# Fitting a helical minibinder to muconolactone Delta-isomerase

A tyrosine sits beside a proline on a surface loop of muconolactone Delta-isomerase, an enzyme from Pseudomonadota. Nearby helices add leucines, glutamines and charged side chains to the site, and an 85-residue minibinder is modelled against it.

Target sequence: MLFLIHFEVTVPADTPTELKEQLRQGEHARAFEFIEAGKLRRIWRPVGTADTCCIWEADSLEELHAAVRSLPLYPYMKLSVTPLVEHPVAVAWKKEHGPMPAF

Starting binder: SKEEEVKALIREAAERILERGPSSPEEIRMARSLFVAGLMIRIAKGADREKAEKVLDEAEEAAEEAEEEGGWEKFARFLLENAKQ

The two are predicted to dock like this:
């Protein structure tokens, strides 16, 4: 199953820079594991924000929750999750033309 | 090293929490986040992934209990035991 996820992350403003950098490195390291596992399929910055927008693959809501809960910044996250199904245009394209165009 | 400095900060926070309890829920949240970040960095550098997953599950559970049920002593002892590495 694919999920469109928007992350808003708010670390306390008075957090020392050294701690913010450690948090960033840990978050990146965990995200890289999910990328390598084929779970974090795409990741972007919404224009004009410090937020994250991604396509996440999981086999259940329980798997998705456990994955997000394991992120270092989980205590500071607000998420919105939109479950996705394949659009009829994409289904029709594949029947007529083969795979969807790559990014 | 920056990692050694962060480990020391986590240990100091755990000691304060054991002595007088957390000063606010924020102290629990930051300690959790820094501990988990350090664990992920060590995994990326070649630490045992399976052993680290068990530690991660314990950290998540202990921190959530500390925030909800006042189980901060268990959480602080967990941090002291696991921040020495």

Every structure and outcome here is computed, with no experiment behind it. Each variant mutates the binder and is compared with the baseline, the best design so far. Its mutations carry forward only if it improves on that baseline.

## The charged patches and the tyrosine loop

Arg49, on the binder's third helix, forms a salt bridge with target Glu33 while lying near target Arg30. What does R49F do?

Prediction: Binding is expected to weaken sharply. Phe49 finds no lasting contact, and although the first helix gains contacts, the second loses some. The salt bridge probably outweighs any repulsion from Arg30.

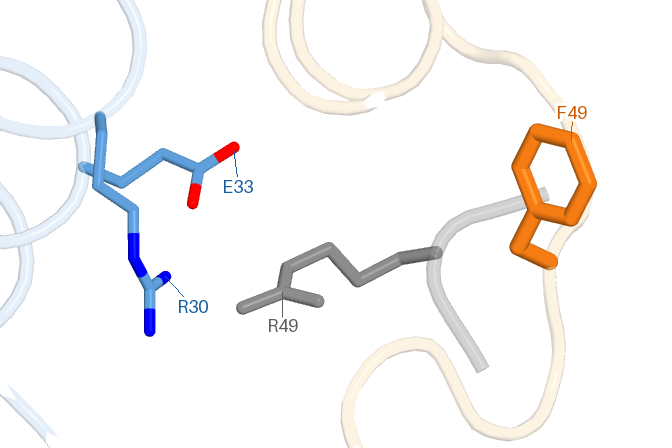
R49F near target Arg30 and Glu33, with the old side chain gray, the new one orange and target residues blue. Only one of the repeated predictions is pictured each time, with dashes for its possible hydrogen bonds; only those that persist from model to model count as bonds in the text.

Binder Glu26, on the second helix, rests against target Tyr76 and hydrogen-bonds to it, while Glu64, on the third, pairs with target Arg69. What if E26D and E64D shorten both?

Prediction: Computed binding is reduced. Asp64 keeps the salt bridge, but Asp26 only grazes target Pro12 and Tyr76. Lost reach is a plausible cause, though either mutation could contribute.

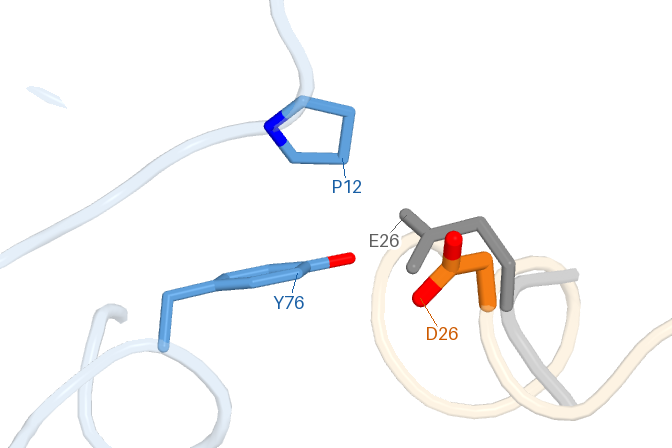
E26D beside target Pro12 and Tyr76.

On the second helix, binder Arg32 touches target Pro75 and hydrogen-bonds to the backbone of Arg69, despite their like charges. Binder Met40 covers target Gly26 and Arg30. How do R32D and M40Q fare?

Prediction: The pair is predicted to weaken binding greatly. Asp32 loses the hydrogen bond and scarcely reaches Pro75. Gln40 retains its neighbours, adding target Pro72 and a hydrogen bond to the Ser70 backbone. These gains apparently cannot replace what the original side chains supply.

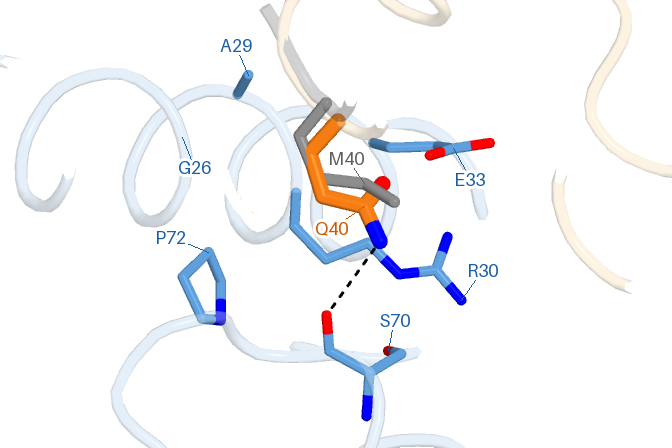
M40Q among target Gly26, Ala29, Arg30, Glu33, Ser70 and Pro72.

Binder Ile43, late in the second helix, just brushes target Glu33. What follows from I43D?

Prediction: Modelled binding is reduced. Asp43 brings a negative charge close to Glu33, which suggests repulsion. Binder Leu34 also loses contact with target Leu19 and Leu23.

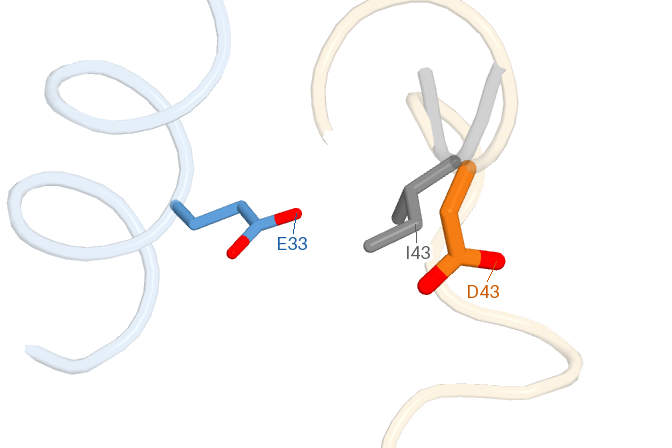
I43D next to target Glu33.

Binder Glu3, on the first helix, skims target Gln22, and Glu60, on the third, lies against target Arg69 in a salt bridge. What happens with E3K and E60D?

Prediction: Predicted binding falls steeply. Lys3 has no stable partner, Asp60 keeps its contacts with Arg69, and binder Arg29 leaves target Tyr76. This variant alone cannot separate the two mutations.

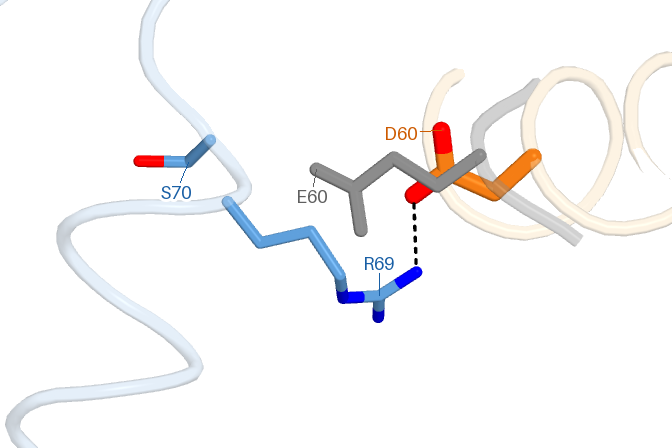
E60D beside target Arg69 and Ser70.

Binder Arg29, on the second helix, leans on target Pro75 and Tyr76, as Met40 does on target Gly26 and Arg30. What is the effect of R29M with M40Q?

Prediction: The combination is predicted to weaken binding. Both new residues keep those neighbours, but binder Glu26 loses its packing and hydrogen bond with Tyr76. Arg29 may help position Glu26, a helical turn away, although M40Q could share the blame.

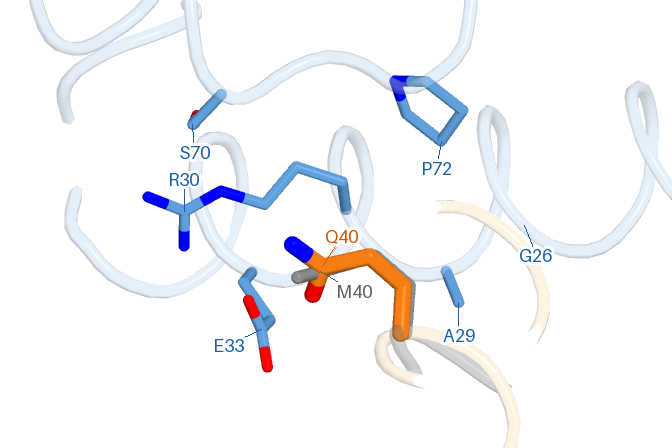
M40Q with target Gly26, Ala29, Arg30, Glu33, Ser70 and Pro72.

What does E60D do by itself, shortening the binder glutamate that pairs with target Arg69?

Prediction: Computed binding is greatly reduced, so this mutation could account for the earlier loss alongside E3K. Asp60 still touches Arg69 and forms the salt bridge, leaving the drop unexplained by contacts.

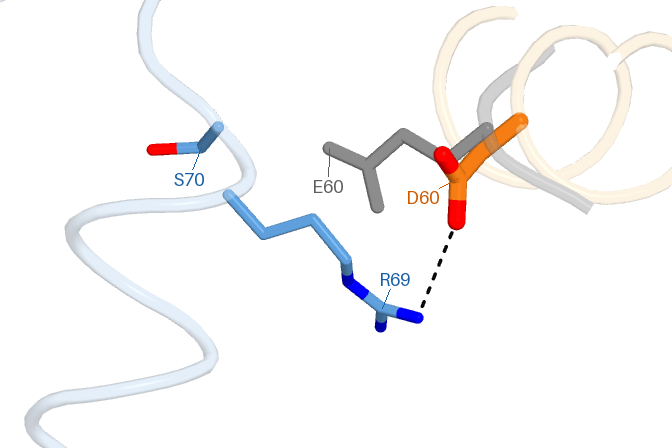
E60D alone, near target Arg69 and Ser70.

## Along the target's Glu18 to Gln25 stretch

Binder Lys2, at the start of the first helix, makes only glancing contact with target Glu18. How does K2A fare?

Prediction: It is predicted to weaken binding substantially. Ala2 brushes target Gln22 and Gln25. Farther away, binder Glu26 gains target Pro12 and binder Arg29 loses Tyr76. The binder may shift, but these changes do not readily explain so large an effect.

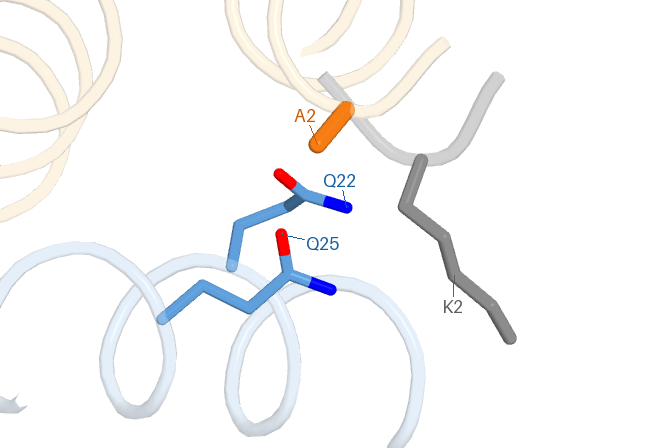
K2A near target Gln22 and Gln25, with the old binder laid onto the new pose.

Binder Leu34, midway along the second helix, nestles against target Leu19 and Leu23, while Glu61, on the third, hardly reaches target Arg69. What about L34W with E61Q?

Prediction: Modelled binding is much weaker. Trp34 still meets both leucines and adds a backbone hydrogen bond with target Gln22, while Gln61 has no steady contact. The bulky ring may fit poorly, though its effect is not isolated.

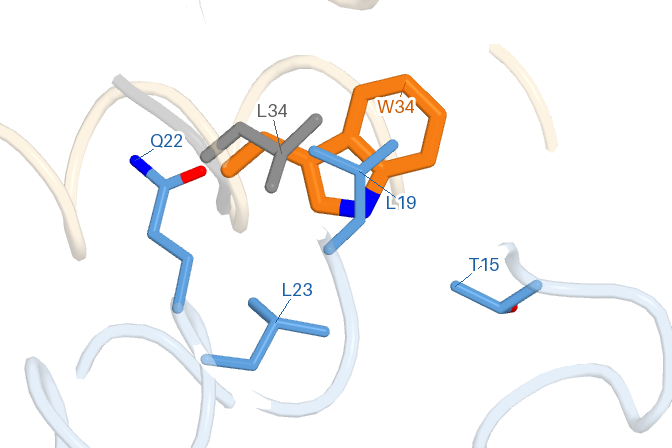
L34W among target Thr15, Leu19, Gln22 and Leu23.

## Around target Pro72 and Arg69

Binder Val36, on the second helix, sits on target Pro72, and binder Glu60 forms its salt bridge with Arg69. What do V36I and E60Q do together?

Prediction: Predicted binding is improved, and both mutations enter the baseline. Ile36 stays on Pro72. Gln60 remains against Arg69, trading the salt bridge for a hydrogen bond to the target's Ser70 backbone. Isoleucine may fill the space better, and glutamine keeps glutamate's length while adding a hydrogen-bond donor. Neither can be credited alone.

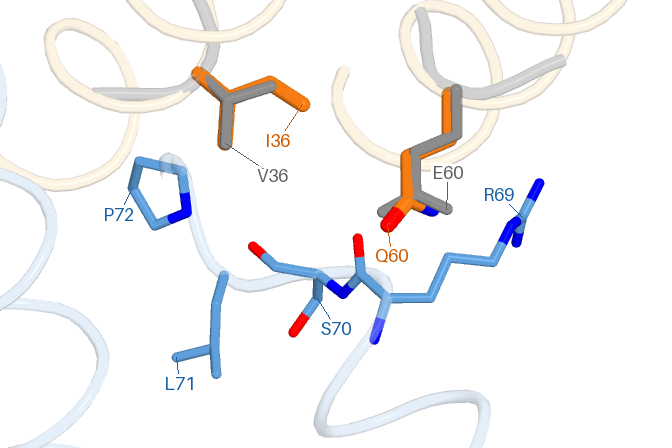
E60Q and V36I with target Arg69, Ser70, Leu71 and Pro72.

Binder Glu5, on the first helix, has no consistent target contact, whereas Glu64 pairs with target Arg69. What comes of E5W and E64Q?

Prediction: Binding is expected to weaken markedly. Trp5 reaches target Glu18 and Leu19, Gln64 touches Arg69 without a salt bridge, and binder Arg29 slips off Tyr76. The added packing may be a poor exchange for the charge pair.

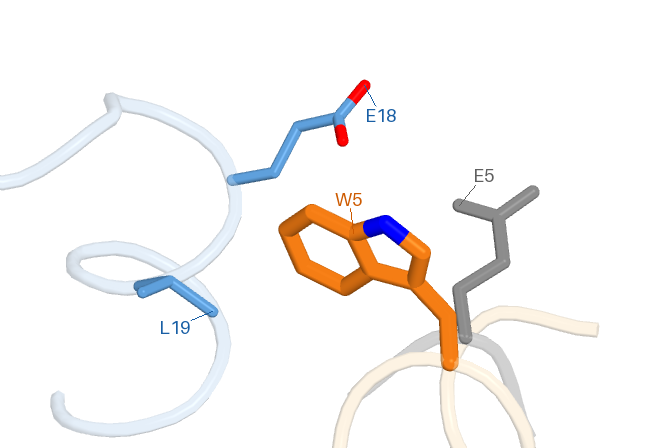
E5W beside target Glu18 and Leu19.

## The binder's central helix

Binder Glu26 contacts target Pro12 and Tyr76, while Met30 lies among target Thr15, Leu23 and Tyr76. How does the interface respond to E26D and M30K?

Prediction: Computed binding is reduced. Asp26 keeps its hydrogen bond to Tyr76, and the backbone hydrogen bond at Lys30 survives, but both positions lose their packing. A shorter acid and a charged lysine probably cover this largely nonpolar patch less well.

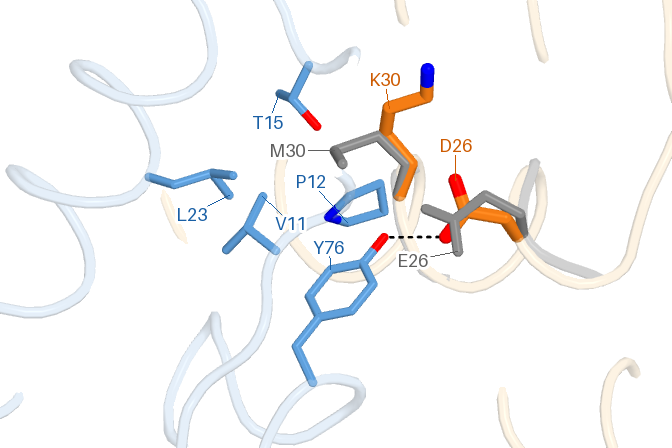
M30K and E26D with target Val11, Pro12, Thr15, Leu23 and Tyr76.

Binder Leu34 meets target Leu19 and Leu23, and Gln60 engages target Arg69 and the Ser70 backbone. What happens with L34A and Q60E?

Prediction: The pair is predicted to weaken binding severely. Ala34 loses both leucines and makes just a backbone hydrogen bond with target Gln22. Glu60 swaps the Ser70 bond for its former salt bridge. Lost hydrophobic packing likely matters, and the reversal at position 60 may too.

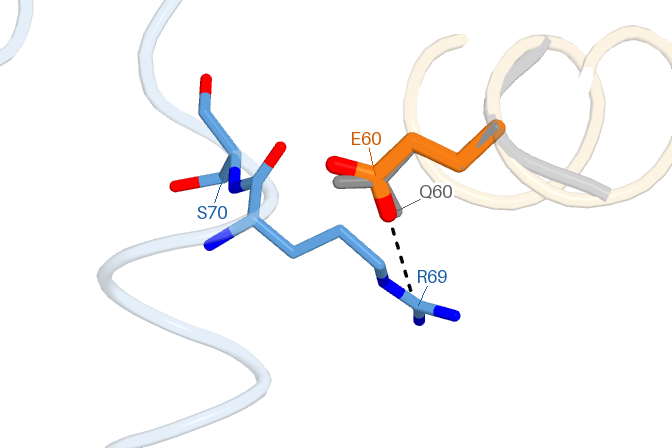
Q60E beside target Arg69 and Ser70.

Binder Gly38 lies within the second helix and has no regular partner on the target. What does G38P do?

Prediction: Predicted binding is greatly reduced, and the binder can no longer be placed reliably. Proline lacks the backbone hydrogen that a helix needs, so it may distort the helix carrying much of the interface.

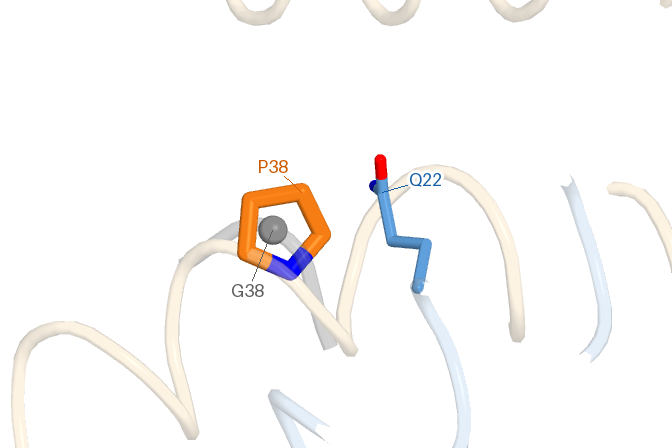
G38P near target Gln22, with the variant laid onto the earlier design's pose.

Binder Ile43 sits at the fringe of target Glu33. How does I43N compare?

Prediction: Modelled binding is essentially unchanged, so the baseline keeps isoleucine. Asn43 hydrogen-bonds to Glu33, and binder Leu56 gains contact with target Ser70, for no clear benefit. Since asparagine is about the size of aspartate, charge is the likelier problem with I43D.

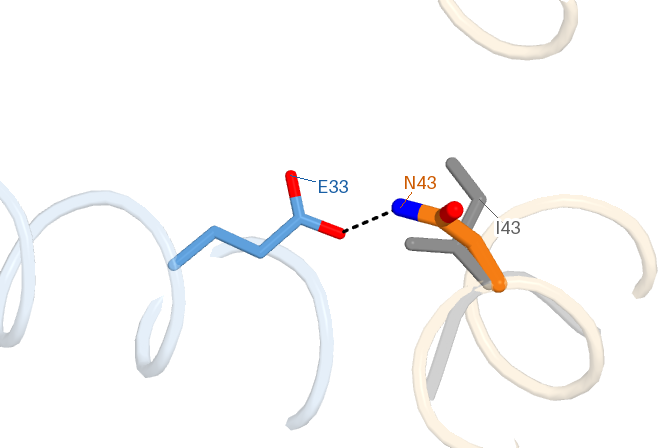
I43N next to target Glu33.

## The flanking helices and the Pro72 contact

Binder Gln60 touches target Arg69 and bonds to the Ser70 backbone, while Glu64 pairs with that same arginine. What do Q60E and E64D bring?

Prediction: They are predicted to weaken binding. Both acids form salt bridges with Arg69, and Glu60 adds a backbone hydrogen bond there, but the Ser70 bond disappears. More negative charge around one arginine may add little, and the shorter Asp64 may also carry a cost.

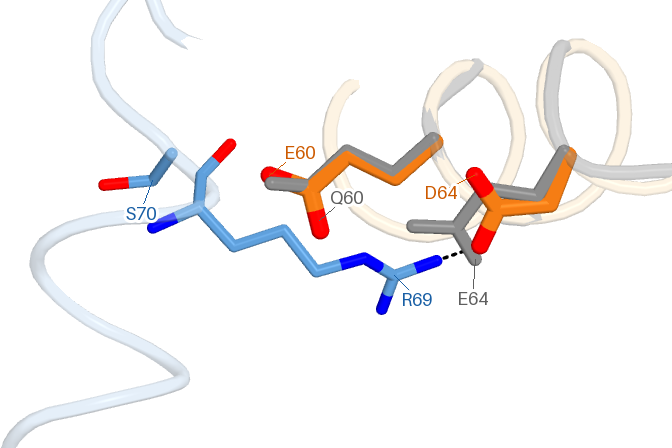
Q60E and E64D around target Arg69 and Ser70.

Binder Leu9, on the first helix, rests on target Leu19. What is the effect of L9Y?

Prediction: The mutation is predicted to strengthen binding and joins the baseline. Tyr9 stays on Leu19, while binder Lys2 now lies against target Glu18 and Glu21 and hydrogen-bonds to Gln22. The larger ring may seat the first helix more favorably.

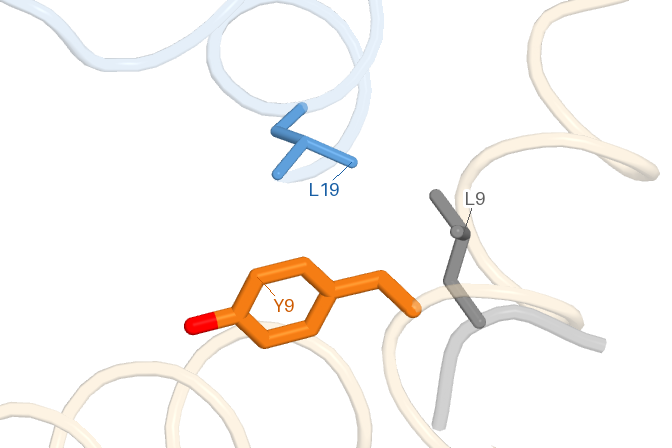
L9Y against target Leu19.

Binder Glu5 now touches the like-charged target Glu18, and Glu64 lies along target Arg69 in a salt bridge. How do E5N and E64M fare?

Prediction: Computed binding drops sharply. Asn5 hydrogen-bonds to Glu18, but Met64 scarcely meets Arg69. Binder Lys2 also loses target Gln22, and binder Met40 loses Pro72. As with E64Q, the missing salt bridge is a likely contributor, though neither variant isolates it.

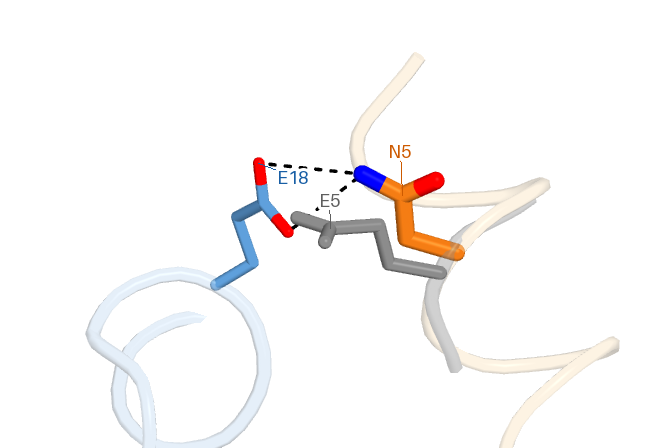
E5N beside target Glu18.

Binder Ile36 presses against target Pro72. What happens when I36L moves the side chain's branch point?

Prediction: Predicted binding is reduced. Leu36 still meets Pro72 and binder Leu56 gains target Ser70, but binder Lys2 lets go of Gln22. Branching near the backbone, as in valine and isoleucine, may suit this spot better.

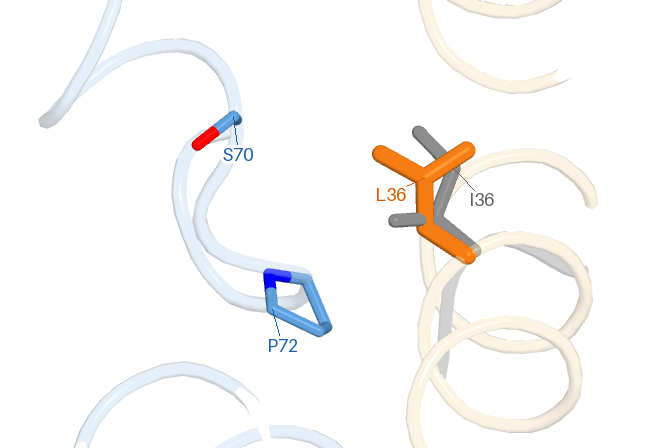
I36L with target Ser70 and Pro72.

## What this target wants from a binder

The best design carries L9Y, V36I and E60Q. Its interface is modelled with confidence, and its predicted binding is greatly improved over the start.

Final binder: SKEEEVKAYIREAAERILERGPSSPEEIRMARSLFIAGLMIRIAKGADREKAEKVLDEAQEAAEEAEEEGGWEKFARFLLENAKQ

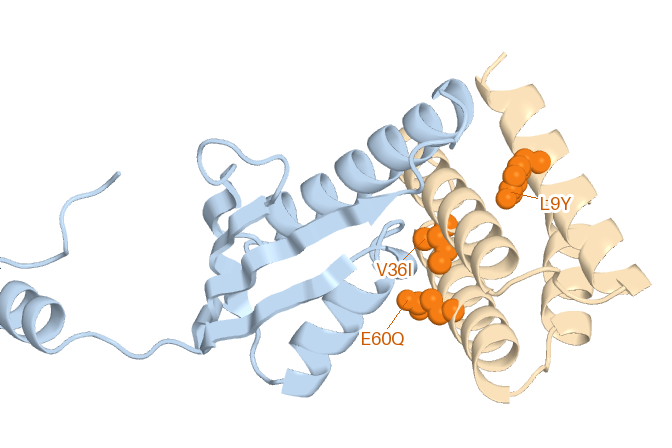
The final complex, with the target pale blue, the binder pale orange and side chains that differ from the start as orange spheres.

The predictions favor an unbroken second helix with well-fitted nonpolar side chains: Met30 against target Leu23 and Tyr76, Leu34 against target Leu19 and Leu23, Ile36 on target Pro72, and Met40 over target Gly26 and Arg30. Long polar side chains at binder positions 26, 29 and 32 reach the tyrosine loop. Much of this evidence comes from paired mutations, so individual roles remain tentative.

On the binder's flanks, they favor Tyr9 on target Leu19, lysine at position 2, and Arg49 opposite target Glu33. Near target Arg69, the preferred combination is a neutral Gln60 with a charged Glu64.

The clearest things to avoid in the binder are proline at 38, aspartate at 43 or 60, leucine at 36, phenylalanine at 49 and alanine at 2. Across this site, the predictions favor side chains of suitable reach, shape and charge over simply adding contacts.